Client: My target is a SKP1-like protein from flowering plants (Mesangiospermae), possibly a single domain: MADNKTGKKITLKSSDGEEFHVPEAAAKLSQTICNLIEDDWDQGFIPLPNVTATILSKVIEYCKKHTEAEEASKKEKSEEGSSSTAQDSSKAPAESLNEFDKNFIEVEQATLFDLILAANYLSVKGLLDLSCQKVADMIKGKSPEEIRKHFNIKNDFSPEEEEEIRRENQWAFD

The starting minibinder is: SDKEELKEILMELMKLLPGQVSRGEYKELLRELMKEIKDSDEEDEDELLRKVVQIIFQFRARIKQQ

Structure prediction before any mutation:
């Protein structure tokens, strides 16, 4: 077996101890992981103490799909000079990726918030943008009261405390 | 007007943070959000809202690094 192929694997270890063997190209969508790879780890794995196995598996799924789409796009460019196969590319790769993203981010609220935090921690810009946009979409068109109900917000401030905060920050609202 | 409604929405969104944020930290976050709103092009409210969400969660990540 030729084990020096470019698809070598990086081992990531979640906060709850689960190991994931990830193609290096996919892992490099995380700037945090890129930086750690450059540090020449001797321990055989990269520990991710702030990301559970459940959330890490989803981040990896996102990274794999986007890396595959990027590779497919580059290949199509190099082949445009000839009649390519008649297959069916009824969809451009970018459109297929958009559909993946839409379905990928249809998750429970707790998972969505955990994905935002993980994408920020791992510096996966595309995932951070996607997940924050999902929250923004959920907020769009809602009144403050509807937002509170939708996210099950439990208010820690009394009405007097909220009024005080508004008063102290009124300069910001002008 | 629309600007006043946005401010009320921001007050609710700041409550998405876990309940362990001090009043001083809320004040700092609000200051950061209002600066972003003032500095943005007002024509792209959808992009502004996404950025606001991002700022709130990045702030949460910072305070949890204690």

How does it sit?

Consultant: Its first helix lies along the target's P144 and R148, its second along E168 and W171, and its third across F113 to K140. Residues numbered above 100 here are the target's, and the rest are the binder's. The structures are models, so every effect on binding is a prediction.

Client: In helix 1, I9 touches P144 and I147. Would I9->V be a step backward?

Consultant: No, the prediction is more like standing still. Valine keeps I147 but loses P144, apparently a dispensable contact. The start remains the baseline.

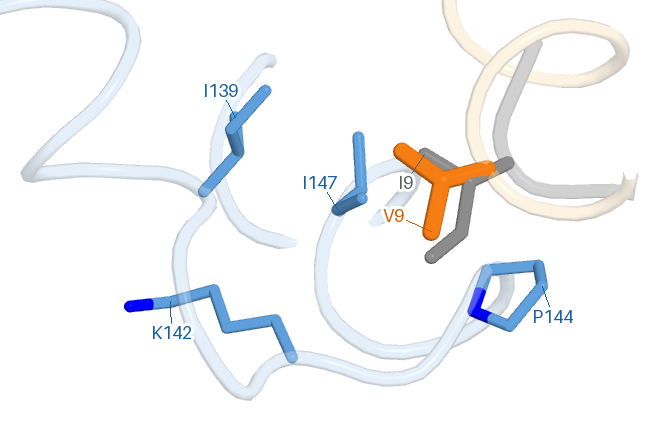
I9->V near target P144 and I147, with the old side chain gray, the new one orange and target residues blue. In every panel, a dashed line is a polar contact in that particular model; some don't hold up in repeat predictions, and the text doesn't count them.

Client: I'm thinking about F57->W in helix 3, where F57 rests against F113, I116 and L117. Worth it?

Consultant: Probably not; binding is predicted to fall. Tryptophan loses L117, and the binder's L16 loses F113. The larger ring may crowd this hydrophobic patch.

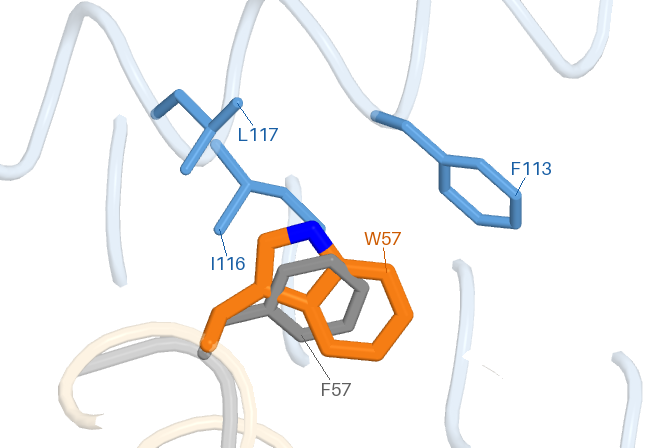
F57->W with target F113, I116 and L117.

Client: L16, in a loop, meets F113, F151 and I153. Your verdict on L16->R: help, hindrance or neither?

Consultant: A major predicted hindrance. The binder no longer has a reliable modelled placement, plausibly because burying a charge among oily side chains is costly.

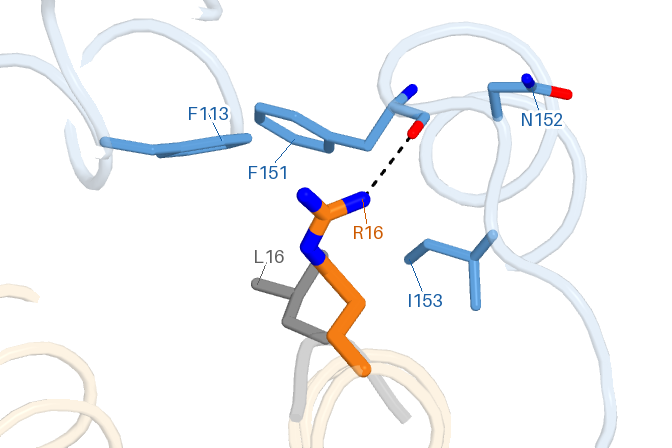
L16->R with target F113, F151 and I153.

Client: E12, in helix 1, touches P144 and forms a salt bridge with R148, close to the acidic E162. Would E12->L set us back?

Consultant: No, it is a predicted step forward. Leucine keeps P144 and R148 and adds I147 and I153. Hydrophobic packing and relief from E162's repulsion probably outweigh the lost bridge. This becomes the baseline.

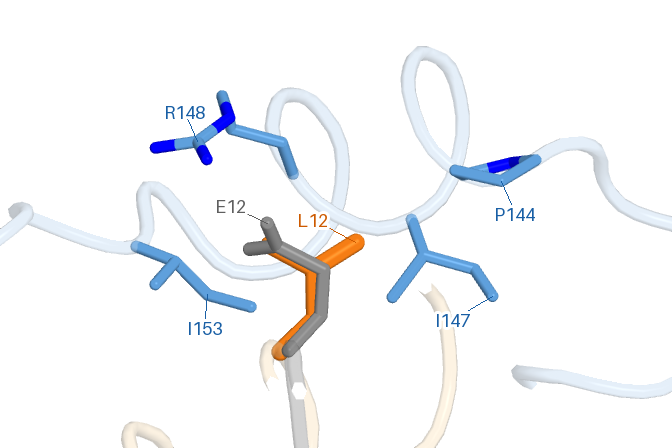
E12->L with target P144, I147, R148 and I153.

Client: R50, in helix 3, pairs with D129 and lies along C132 and Q133. Is R50->G worth trying?

Consultant: Probably not; expect much weaker binding. Glycine only grazes the target and cannot form the salt bridge. It may also loosen the helix.

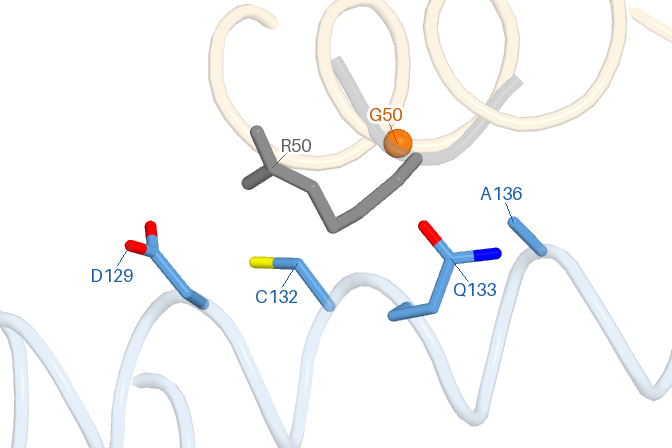
R50->G with target D129, C132 and Q133.

Client: In this baseline, Y26 in helix 2 just brushes I165. How would you judge Y26->L?

Consultant: As a large predicted hindrance. Leucine brushes I165 too, and although R50 loses some packing against D129, the contacts don't explain so large a drop.

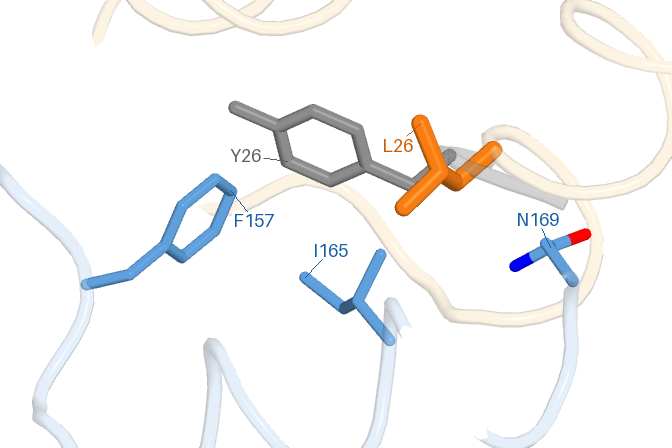
Y26->L with target F157, I165 and N169.

Client: L13, in helix 1, sits against I139. Would L13->R be a step backward?

Consultant: Yes, predicted binding worsens sharply, and the binder's position becomes uncertain. The nonpolar I139 offers nothing to offset a charge, which is the likely trouble.

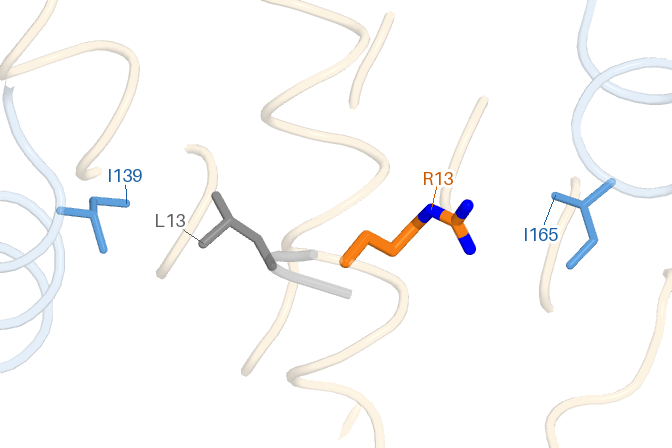
L13->R with target I139 and I165.

Client: Back to R50, with its contacts to D129, C132 and Q133. Would R50->L pay off?

Consultant: Probably not; a fall in binding is predicted. Leucine keeps C132 and Q133 but loses D129, and Q58 loses its hydrogen bond to N120. Q54 gains one to D129, which seemingly cannot replace the salt bridge.

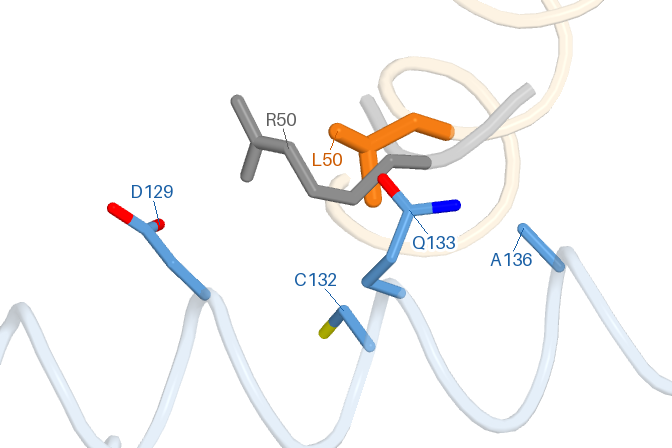
R50->L with target D129, C132 and Q133.

Client: Q54, also in helix 3, touches L128 and C132. Does Q54->F help, hinder or do neither?

Consultant: It hinders badly in the prediction. Phenylalanine touches the same residues, so the contacts give no clear reason. A rigid ring may suit the polar surroundings, near N120 and D129, poorly.

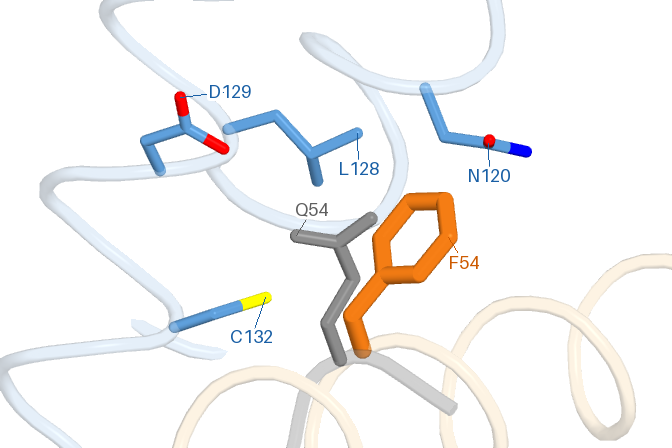
Q54->F with target N120, L128, D129 and C132.

Client: L12 now contacts P144, I147, R148 and I153. Would L12->W lose ground?

Consultant: Yes, a great deal of predicted binding. Tryptophan reaches N155 but gives up both isoleucines. It seems too bulky to settle where leucine fits.

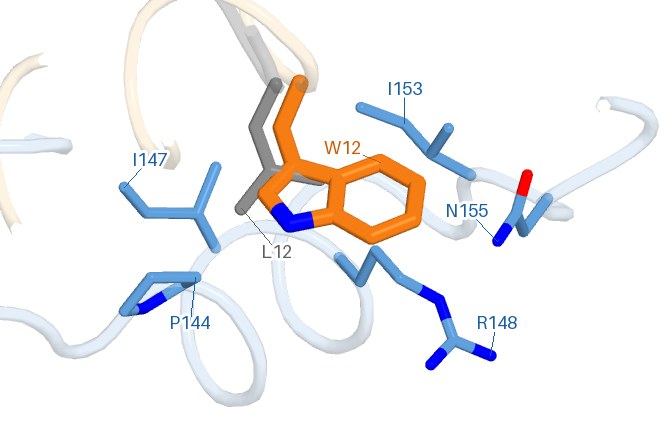
L12->W with target P144, I147, R148, I153 and N155.

Client: I'm considering M11->F in helix 1, where methionine touches I165. Worth it?

Consultant: Probably, yes. A gain in binding is predicted. Phenylalanine lies against R166 and F173, while the binder's R23 picks up I165. An aromatic face can pair well with both an arginine and another ring, which may explain the gain. This joins E12->L in the baseline.

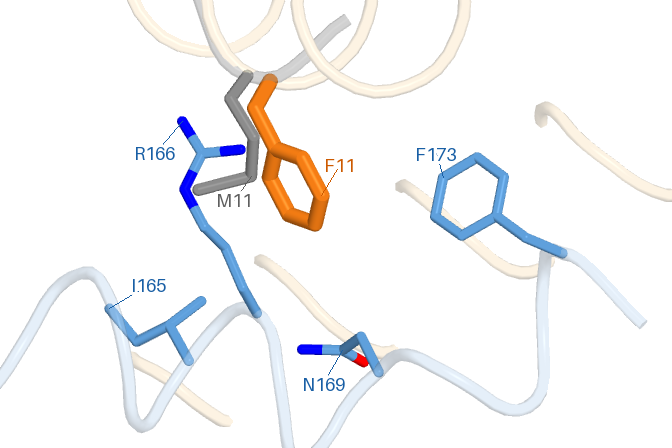
M11->F with target I165, R166 and F173.

Client: E8, in helix 1, touches P144 and forms a salt bridge with R166. Your verdict on E8->D?

Consultant: A severe hindrance to predicted binding. Aspartate keeps both contacts, though the binder's L17 loses F113. The cause is unclear; the shorter side chain may strain the fit, and aspartate favors helices less.

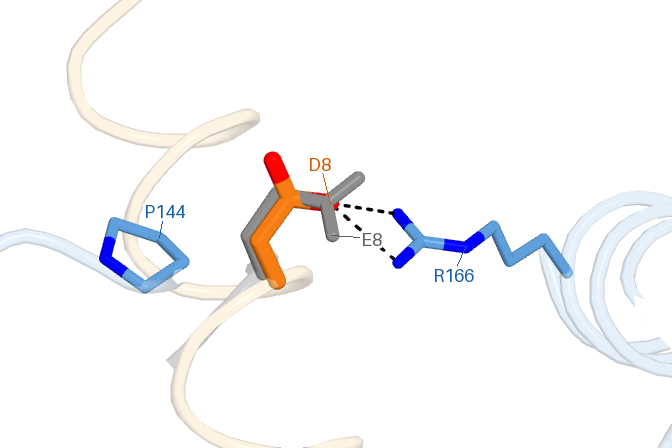
E8->D with target P144 and R166.

Client: Q65, in the binder's tail, has no lasting target contact. Would Q65->N be a setback?

Consultant: No, predicted binding stays about level. Asparagine makes no steady contact either, so the target probably hardly senses the swap. The baseline stands.

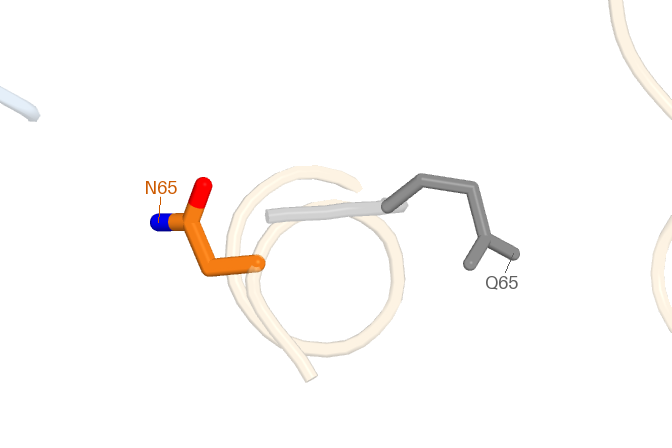
Q65->N, with the old binder laid onto the new pose and no target residue close enough to draw.

Client: L49, in helix 3, meets A136 and I139. Is L49->F worthwhile?

Consultant: Not for binding; no real change is expected. Phenylalanine only skims A136, while K3 gains hydrogen bonds to the backbone of F173 and D174. These may offset the lost packing. We keep leucine.

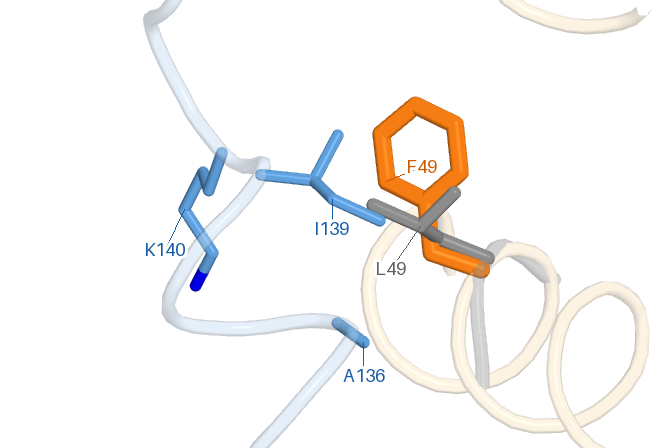
L49->F with target A136, I139 and K140.

Client: R50 still pairs with D129 and touches C132 and Q133. Is R50->V a help, a hindrance or neither?

Consultant: A large hindrance, as modelled. Valine keeps C132 and Q133, but the salt bridge goes, as with glycine and leucine. Leucine may suffer least because it is longer and better suited to a helix.

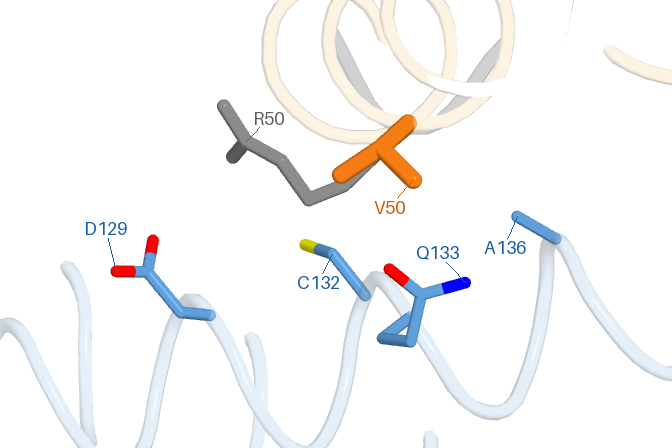
R50->V with target D129, C132 and Q133.

Client: R23, in helix 2, forms salt bridges with E164 and E168 and touches I165. Would R23->L be a step backward?

Consultant: Yes, predicted binding worsens. Leucine touches E164 and I165 but forms neither bridge, and K15 loses its own with E162. This acidic stretch seems to prefer a positive partner.

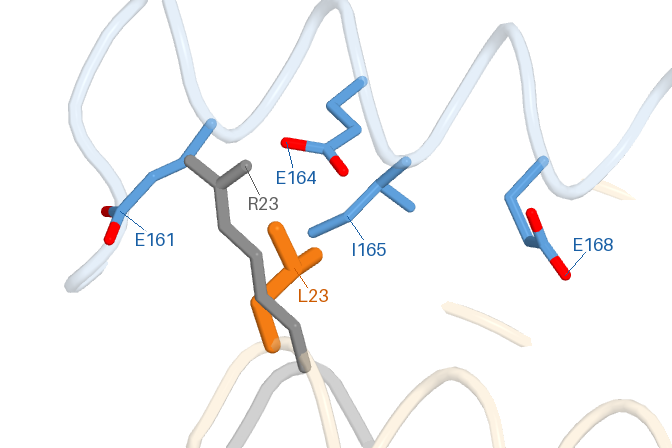
R23->L with target E164, I165 and E168.

Client: Which design comes out best across the rounds?

Consultant: The one with E12->L + M11->F. It has a confidently modelled interface and is predicted to bind far better than the start: SDKEELKEILFLLMKLLPGQVSRGEYKELLRELMKEIKDSDEEDEDELLRKVVQIIFQFRARIKQQ

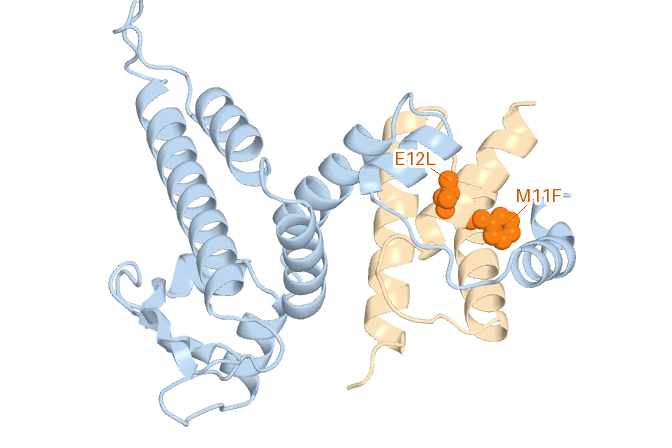
The final complex, target pale blue and binder pale orange, with side chains that differ from the start as orange spheres.

Client: So what does this target want from a binder?

Consultant: The predictions favor well-fitted hydrophobic side chains: leucine at 12 against I147 and I153, at 13 against I139 and at 16 against F113 and F151, with phenylalanine at 11 against R166 and F173 and at 57 against F113, I116 and L117. Around these, they favor salt bridges from R50 to D129, R23 to E164 and E168, and E8 to R166. Y26 and Q54 are worth keeping, for less clear reasons, while 9, 49 and 65 tolerate the swaps tried.

The models argue against arginine at 13 or 16, tryptophan at 12 or 57, shortening E8, and trading R23 or R50 for a nonpolar residue.